# Side-chain swaps in an antibody against a DUF2922 protein

The target was a DUF2922 domain-containing protein from Phascolarctobacterium.

Target sequence: MEKVLQLVFKKADGKQKVLNVTDPRENVTAEEARTAMQSIVDSGVFNADGNALAEVVEARVRTTEVNVLK

Starting antibody Fv, with heavy (H:) and light (L:) chains each numbered sequentially: VH: EVQLVQSGAEVKKPGESLKISCKGSGYTLAKDLVGWVRQMPGKGLEWMGIILPVLPLTRYSPSFQGQVTISADKSITTAYLQWSSLKASDTAMYYCARLGREGGRLIMHWGQGTLVTVSS VL: DIVMTQTPLSSPVTLGQPASISCRSSQSLLRSDGRILLYWLQQRPGQPPRLLIYEASNRASGVPDRFSGSGAGTDFTLKISRVEAEDVGVYYCMQSQEGPTTFGGGTKVEIK

A model of the two together, with the target as the first chain:
């Protein structure tokens, strides 16, 4: 089972951008995640694709499970 | 007032590993960003990369991607910059900087710097 | 990468006289929300950098009002209305509009 914390933003052009956290801290709360995302928006220092991250949309955990058939 | 305190100066040989630290005395880094900046002797400032310790999330400037590792401890009180194999060209002063906000005002605090000297 | 170009490289000034430092970016630093992601840092001899101005024109806490920032788009100016001995050092502009974050090459202010 693999867990990825996804930070979903809206860019200035209205399109979404997802930043993936592949090894998140245990027990990251929704409030901590949204506060962190607002810091990213406010600072601009994670704007790796040249487009401003303008708005926080949501934080979500995506879980992937692989079951090997015997 | 809380300051960023960096680990002490280092004298190393090429090929050796090194991990230097940046600690936020008296408050958590939980919602703040921590950047690392290199200043080679007599030169300007170069942004190396940044970490958001609470997640964590890291981003490196392209010229430092794969050259260093930026991390934080589990308690998110200390950020680290590390090399697996130092080069003579890594001789520089290294600063950490904390970026955050209080009441809408930007807060930027800088560590005192860590001088790294790499020579054979 | 956004290139930040500072002029002059060196600014010798007489005590009490004004100084003006220019920074030009290769792309606009205006974000869609109206913020200008341009910052000015001061580095006194032998010291770490210190934030002076954030978002083009806002003074950081504890910065004297003789320091002011202005500009928009790609052209920015840091002014020191009356230079004091403690203002000697190197001044850098910095942008966070686009990763990687980049700095200008620095402007040395010194007393002549």
């Amino acid at each position: 089972m693999e867990k990825v914390l996804q930070l979903v933003f809206k860019k200035a052009d209205g399109k979404q951008k997802v930043l993936n956290v592949t090894d998140p801290r245990e027990n990251v709360t929704a409030e901590e995640a949204r506060t962190a995302m607002q810091s990213i928006v406010d600072s601009g220092v994670f704007n790796a694709d040249g487009n401003a991250l303008a708005e926080v949309v949501e934080a979500r955990v995506r879980t992937t499970e692989v079951n090997v058939l015997k | 007032e809380v300051q960023l305190v960096q680990s002490g100066a280092e004298v190393k040989k090429p090929g050796e590993s090194l991990k230097i630290s940046c600690k936020g005395s008296g408050y958590t880094l939980a919602k703040d960003l921590v950047g690392w900046v290199r200043q080679m002797p007599g030169k300007g400032l170069e942004w190396m990369g940044i970490i958001l310790p609470v997640l964590p999330l890291t981003r490196y400037s392209p010229s430092f991607q794969g050259q260093v590792t930026i991390s934080a401890d589990k308690s998110i009180t200390t950020a680290y910059l590390q090399w697996s194999s130092l080069k003579a060209s890594d001789t520089a002063m290294y600063y950490c900087a904390r970026l955050g906000r209080e009441g809408g005002r930007l807060i930027m605090h800088w560590g005192q710097g860590t001088l790294v000297t790499v020579s054979s | 990468d956004i290139v930040m170009t500072q002029t002059p490289l060196s600014s010798p000034v007489t005590l009490g006289q004004p100084a003006s430092i220019s920074c030009r970016s290769s792309q606009s630093l205006l974000r869609s929300d109206g913020r200008i992601l341009l910052y000015w840092l001061q580095q006194r001899p032998g010291q770490p950098p210190r934030l002076l101005i954030y978002e083009a024109s806002n003074r950081a806490s504890g910065v004297p009002d003789r320091f002011s920032g202005s500009g928009a788009g790609t052209d920015f100016t840091l002014k020191i209305s009356r230079v004091e001995a403690e203002d000697v050092g190197v001044y850098y502009c910095m942008q966070s509009q686009e990763g990687p974050t980049t700095f200008g090459g620095g402007t040395k202010v010194e007393i002549k």

All structures and binding effects described here were computed, and none should be taken as an experimental measurement.

1. Predicted binding after H:Arg101Lys/L:Tyr39Phe/L:Glu55Gly was about unchanged, so the starting antibody remained the current lead. H:Lys101 lay against target Asp42, as the arginine had, and added a salt bridge to it. The light-chain swaps removed faint contacts with target Ser43 and Asp42, and L:Arg35 lost its hydrogen bond to the latter's backbone. Gains and losses may have cancelled.

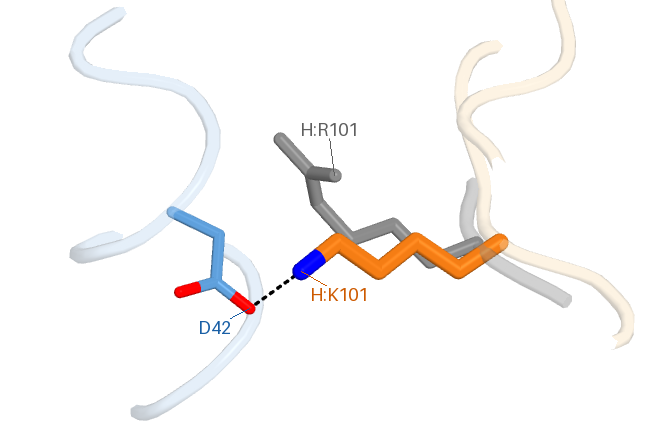
H:Arg101Lys beside target Asp42, with the old side chain gray, the new one orange and the target blue. The close-ups each come from a single predicted structure, whose polar contacts are dashed; the text goes by what most predictions agree on, which may be fewer bonds.

2. H:Lys31Ser was binding-neutral in the prediction and was not kept. This CDR-H1 position hydrogen-bonded to target Ser39 through its backbone, so the bond survived the loss of the long, charged side chain. The serine also rested against target Thr35, with no evident benefit.

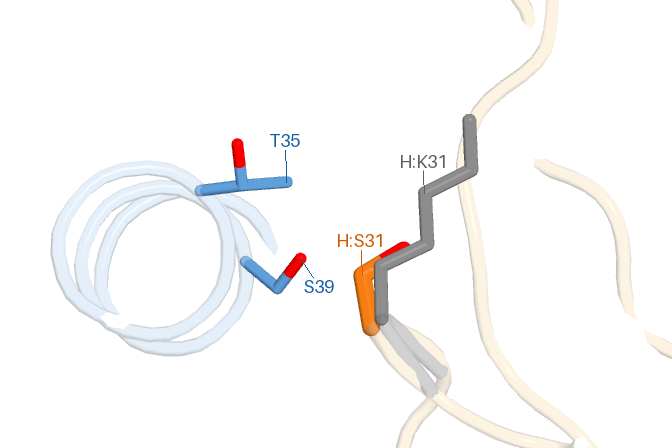
H:Lys31Ser with target Thr35 and Ser39.

3. With H:Lys31Asn/H:Thr58Leu/L:Gly99Tyr, the modelled association seemed to hold, and the current lead stayed. H:Asn31 kept the backbone bond to target Ser39 and added contact with target Thr35, while H:Leu58 gave up a marginal touch on target Phe46. In CDR-L3, L:Tyr99 lost the glycine's backbone bond to target Asn47 and only grazed the surface, at no apparent net cost.

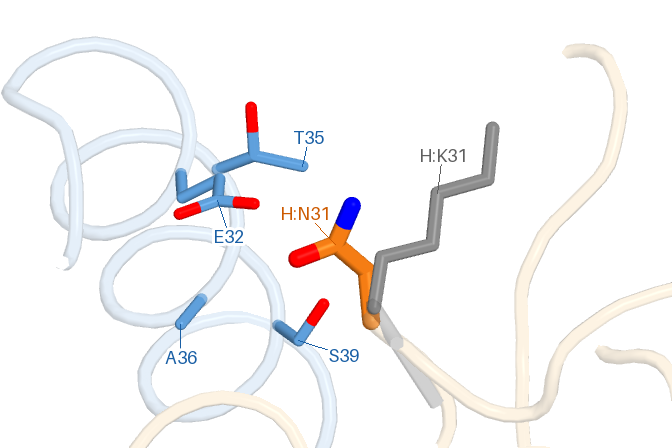
H:Lys31Asn with target Glu32, Thr35, Ala36 and Ser39.

4. Computed binding after H:Leu57Phe was reduced, and the swap was dropped. The CDR-H2 leucine had sat against target Val21 and Phe46, and the phenylalanine reached target Leu19 as well. However, H:Leu33 lost contact with target Phe46, and L:Arg35 lost its bond to the target Asp42 backbone. The rigid ring may have been bulky enough to shift the fit elsewhere.

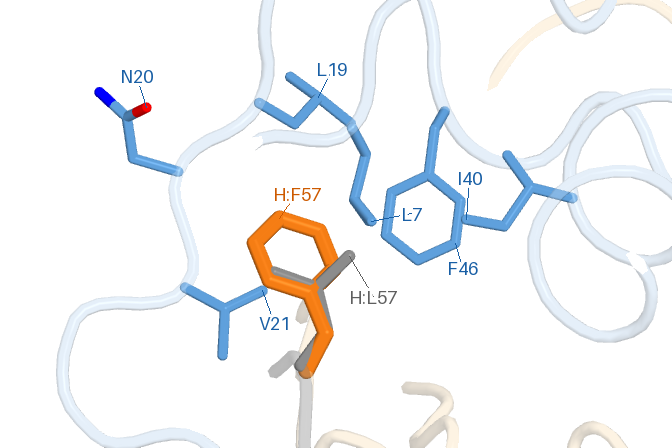
H:Leu57Phe among target residues including Leu19, Val21 and Phe46.

5. H:Ile50Met/H:Leu52Val/L:Arg35Asn was predicted to be binding-neutral and was set aside. H:Met50 covered target Val45 and Phe46 as the isoleucine had. H:Val52 kept target Ile40 but traded target Ala36 for Phe46, which H:Leu33 stopped contacting. L:Asn35 lost all the arginine's interactions with target Asp42, salt bridge included, suggesting that this charge pair was dispensable here.

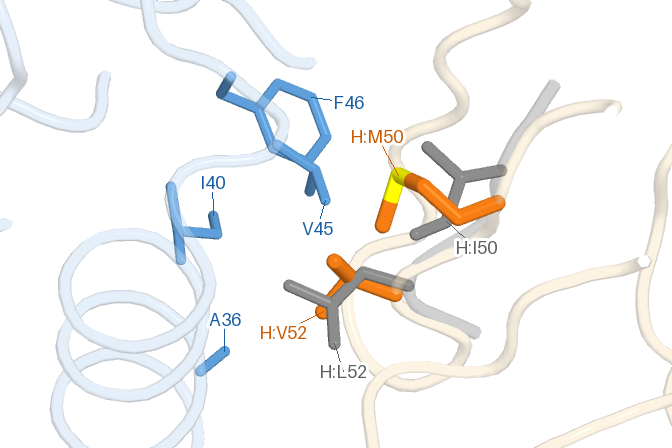
H:Ile50Met/H:Leu52Val with target Ala36, Ile40, Val45 and Phe46.

6. With H:Leu55Trp, the modelled association seemed to deteriorate, so the leucine stayed. It had nestled against target Val21 and Ala36 while its backbone bonded to that of target Arg25. Tryptophan also reached target Leu5, Leu7 and Val28, but the backbone bond disappeared, as did the contact of H:Val54 with target Glu32. The large ring probably displaced this stretch of CDR-H2.

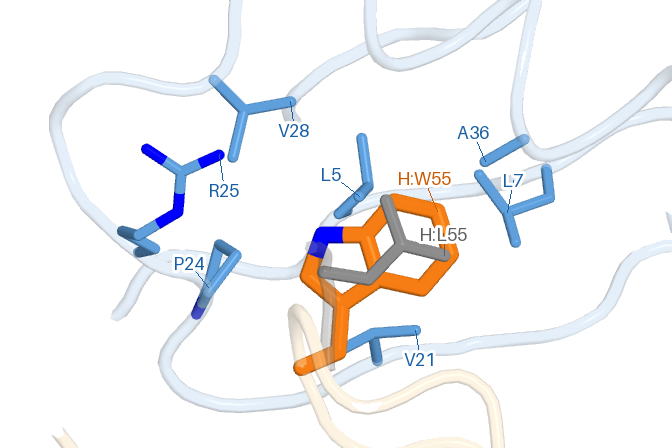
H:Leu55Trp among target residues including Leu5, Leu7, Val21, Arg25 and Ala36.

7. Predicted binding after H:Leu33Phe improved, and this design became the current lead. The CDR-H1 leucine had contacted only target Phe46, whereas the phenylalanine spread across target Ser39, Ile40, Ser43, Val45 and Phe46. L:Arg31 also gained a bond to the target Asp42 backbone. The ring likely filled spare room where the target's helix runs into a loop, burying nonpolar surface without costing other contacts.

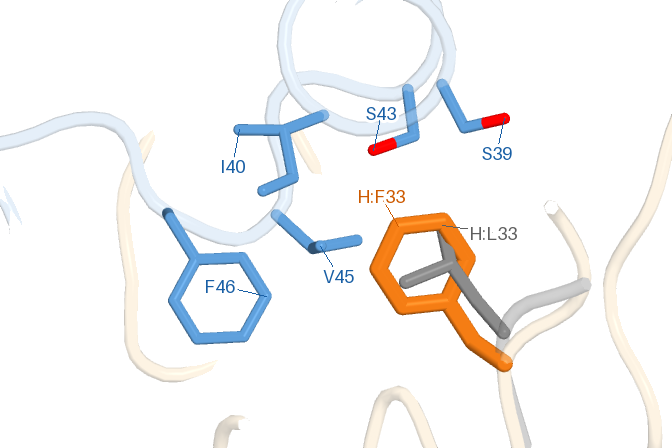
H:Leu33Phe with target Ser39, Ile40, Ser43, Val45 and Phe46.

8. H:Leu52Val/H:Leu57Ile/L:Ser96Leu was computed to be binding-neutral against the new lead and was not adopted. H:Val52 left target Ala36 and Ile40 for Phe46, H:Ile57 added target Leu19 and Val21, and L:Leu96 made a backbone bond with target Gly44. H:Arg101 gained a salt bridge to target Asp42, but H:Arg59 and L:Arg31 lost hydrogen bonds to the target backbone, perhaps offsetting the additions.

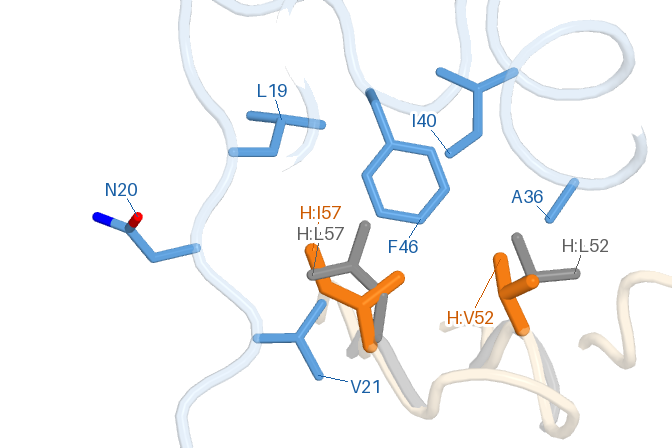
H:Leu52Val/H:Leu57Ile near target Leu19, Val21, Ala36, Ile40 and Phe46.

9. With H:Lys31Arg, the predicted association seemed to hold, and the lysine was retained. Both positively charged side chains leaned on target Thr35. The backbone bond to target Ser39 was absent with arginine, apparently to little effect.

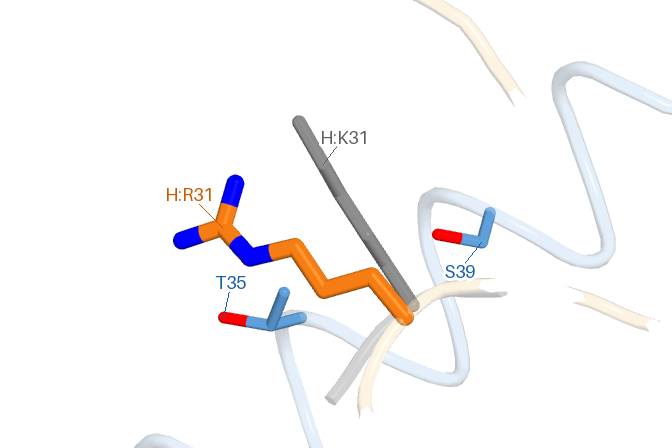
H:Lys31Arg with target Thr35 and Ser39.

10. Modelled binding after L:Ser96Thr was essentially unchanged, leaving the current lead in place. The CDR-L3 serine had only skimmed target Ser43, Gly44 and Val45. Threonine, with its extra methyl group, settled against target Val45, but that contact alone brought no clear advantage.

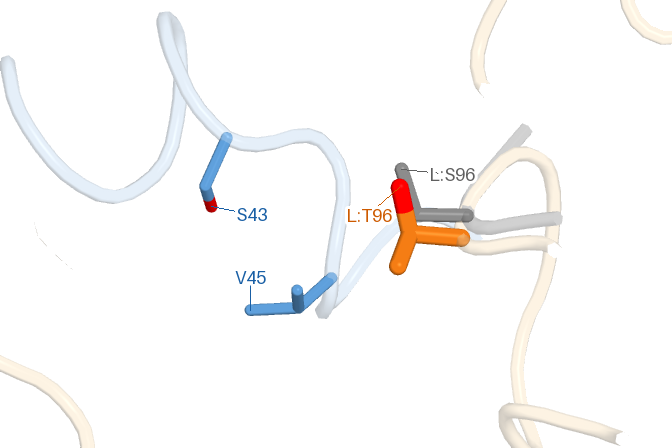
L:Ser96Thr with target Ser43 and Val45.

11. L:Arg31Asn/L:Ser96Thr/L:Glu98Asp was a predicted gain for binding, and these swaps joined H:Phe33 in the current lead. L:Asn31 surrendered the arginine's bonds to the backbone of target Val41 and Asp42. L:Thr96 met target Val45 and bonded to the target Ser43 backbone. Where the glutamate had hardly reached the target, L:Asp98 lay against target Ala48 and bonded to the backbone of target Ala48 and Gly50. The shorter acid may have suited this loop better, although no single swap could be credited, and the threonine had been neutral alone.

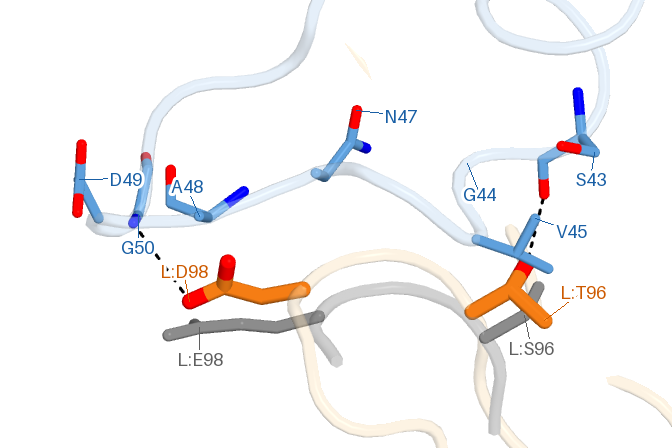
L:Ser96Thr/L:Glu98Asp near target Ser43, Val45, Ala48 and Gly50.

12. With H:Ala30Pro/H:Lys31Arg/L:Gly99Ser, the computed association seemed to hold, and nothing was carried forward. H:Pro30, like the alanine, made no lasting target contact, while H:Arg31 firmed up a faint one with target Thr35. L:Ser99 preserved the backbone bond to target Asn47 that tyrosine had lost earlier. Elsewhere, H:Arg59 lost its bonds to target Phe46 and Asn47.

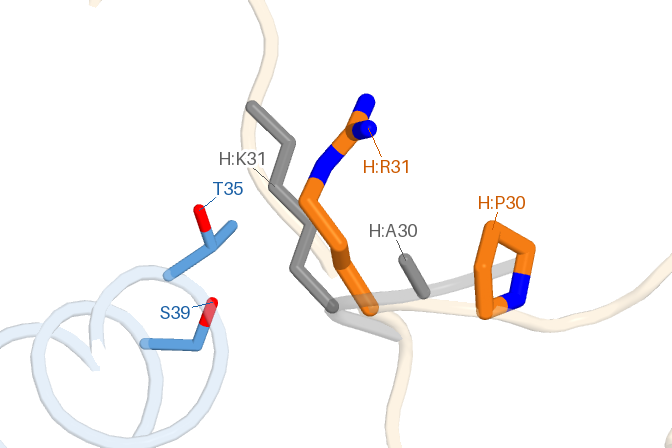
H:Ala30Pro/H:Lys31Arg with target Thr35 and Ser39.

13. Predicted binding after H:Lys31Arg, now made alone on the updated lead, was about unchanged, so the lysine stayed. Either residue merely brushed target Thr35 and Ser39, as might be expected at the rim of an interface. H:Leu57 picked up contact with target Val21 without shifting the outcome.

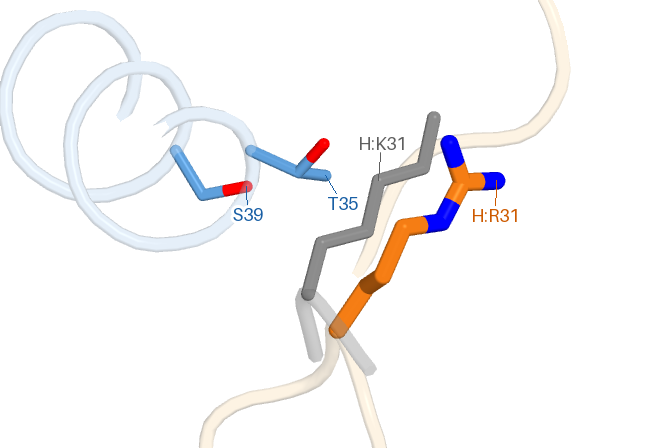
H:Lys31Arg beside target Thr35 and Ser39.

14. H:Ala30Pro/H:Lys31Arg/L:Ile36Thr was modelled as binding-neutral and did not replace the current lead. H:Arg31 rested on target Thr35, while the other two positions had no consistent target contact before or after. The design probably changed too little of the binding surface to matter.

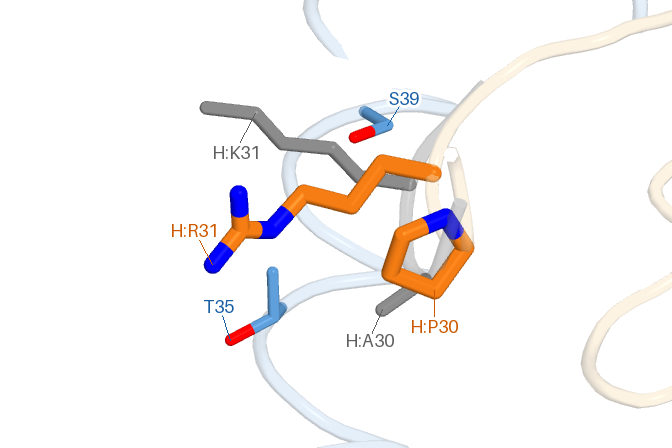
H:Ala30Pro/H:Lys31Arg beside target Thr35 and Ser39.

15. With H:Leu57Val/H:Arg59Ile/L:Gln97Leu, the predicted association seemed to deteriorate, and the design was discarded. H:Val57 and H:Ile59 both added nonpolar contacts, including with target Leu19. But isoleucine could not replace the arginine's hydrogen bonds to the backbone of target Val45, Phe46 and Asn47. The backbone bond from L:Gln97 to target Asn47 went too, as did the bond from L:Thr96 to target Ser43. Leaving these polar groups without partners may have outweighed the added packing.

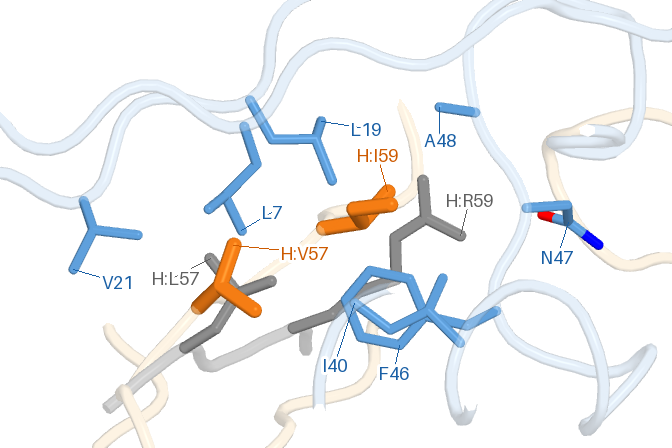
H:Leu57Val/H:Arg59Ile near target Leu19, Val21, Phe46, Asn47 and Ala48.

16. Computed binding after H:Pro56Trp/H:Arg59Trp/L:Gln97Leu was greatly reduced, and the current lead stood. H:Trp56 lay against target Arg25, which the proline had only grazed, and L:Leu97 kept the backbone bond to target Asn47. H:Trp59 still touched target Phe46 but made none of the arginine's hydrogen bonds. H:Phe33 also lost target Val45, and H:Leu55 moved from target Val21 to Leu7 and Val28. Missing bonds and added bulk in CDR-H2 may both have contributed.

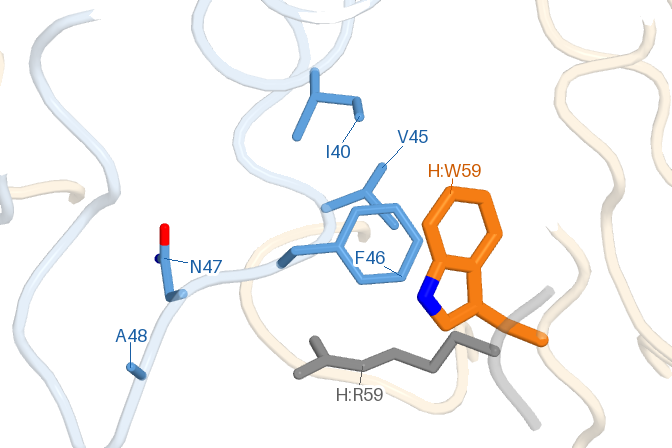
H:Arg59Trp with target Ile40, Val45, Phe46, Asn47 and Ala48.

17. L:Thr96His was binding-neutral by prediction, so the threonine remained. Histidine kept the contact with target Val45 but not the bond to target Ser43, and H:Arg59 lost its bond to target Phe46. Neither bond appeared essential while the surrounding contacts persisted.

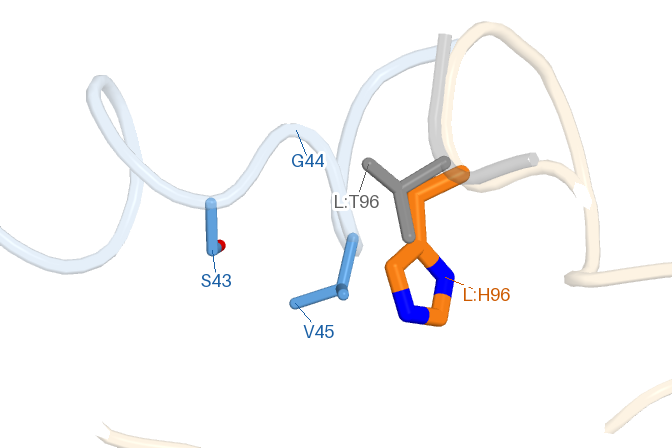
L:Thr96His with target Ser43, Gly44 and Val45.

18. With H:Leu55Trp/H:Pro56Phe/H:Arg101Ile, the modelled association seemed to deteriorate sharply, and the swaps were dropped. H:Trp55 again reached target Leu5 and Leu7 while losing the backbone bond to target Arg25. H:Phe56 found no stable contact, though H:Ile101 gained packing along target Ser39, Asp42 and Ser43. H:Leu52 parted from target Ala36, and framework H:Ile76 from target Arg25. The tryptophan, unfavorable alone, probably explained part of the loss, but the other swaps' shares could not be separated.

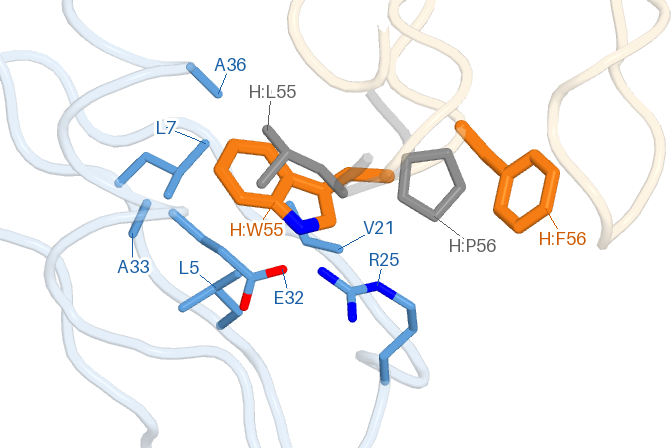
H:Leu55Trp/H:Pro56Phe near target Leu5, Leu7, Val21, Arg25 and Ala36.

The best overall was design 11, which carried H:Leu33Phe/L:Arg31Asn/L:Ser96Thr/L:Glu98Asp. It was predicted to bind far better than the starting antibody, with a confidently modelled interface.

Final sequence: VH: EVQLVQSGAEVKKPGESLKISCKGSGYTLAKDFVGWVRQMPGKGLEWMGIILPVLPLTRYSPSFQGQVTISADKSITTAYLQWSSLKASDTAMYYCARLGREGGRLIMHWGQGTLVTVSS VL: DIVMTQTPLSSPVTLGQPASISCRSSQSLLNSDGRILLYWLQQRPGQPPRLLIYEASNRASGVPDRFSGSGAGTDFTLKISRVEAEDVGVYYCMQTQDGPTTFGGGTKVEIK

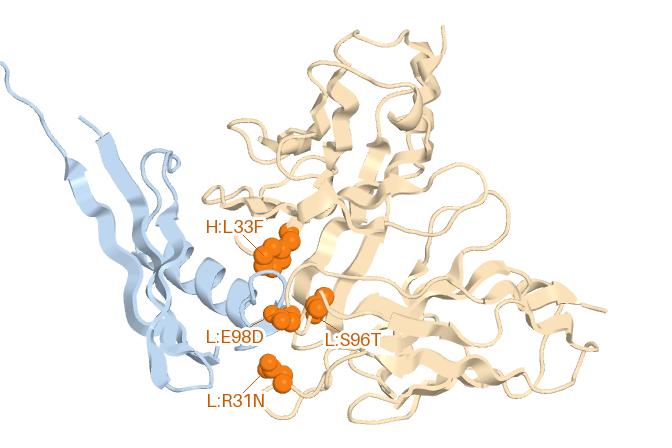
The whole final complex, with the target pale blue, the binder pale orange and side chains that differ from the start as orange spheres.

The predictions favored a closely fitted hydrophobic core around target Ile40, Val45 and Phe46. An aromatic ring at H:33 gave the only gain traced to a single swap, while medium-sized nonpolar side chains suited H:50, H:52 and H:57. Beside them, H:Leu55 combined packing on target Val21 and Ala36 with a backbone bond to target Arg25.

They also favored hydrogen-bond partners along the target from Ser43 to Gly50: arginine at H:59, the short polar side chains of L:Thr96 and L:Asp98 (adopted together with L:Asn31), and the backbones of L:Gln97 and L:Gly99. Positions H:31 and L:96 tolerated varied side chains, and designs that gained or lost salt bridges to target Asp42 fared about the same.

The swaps to avoid, by these predictions, were large aromatics at H:55 or H:57 and combinations that put a bulky ring at H:56 or replaced H:Arg59 and L:Gln97 with hydrophobic residues. Several of these touched more of the target yet fared worse, so a larger side chain looked most promising where it left the existing contacts intact.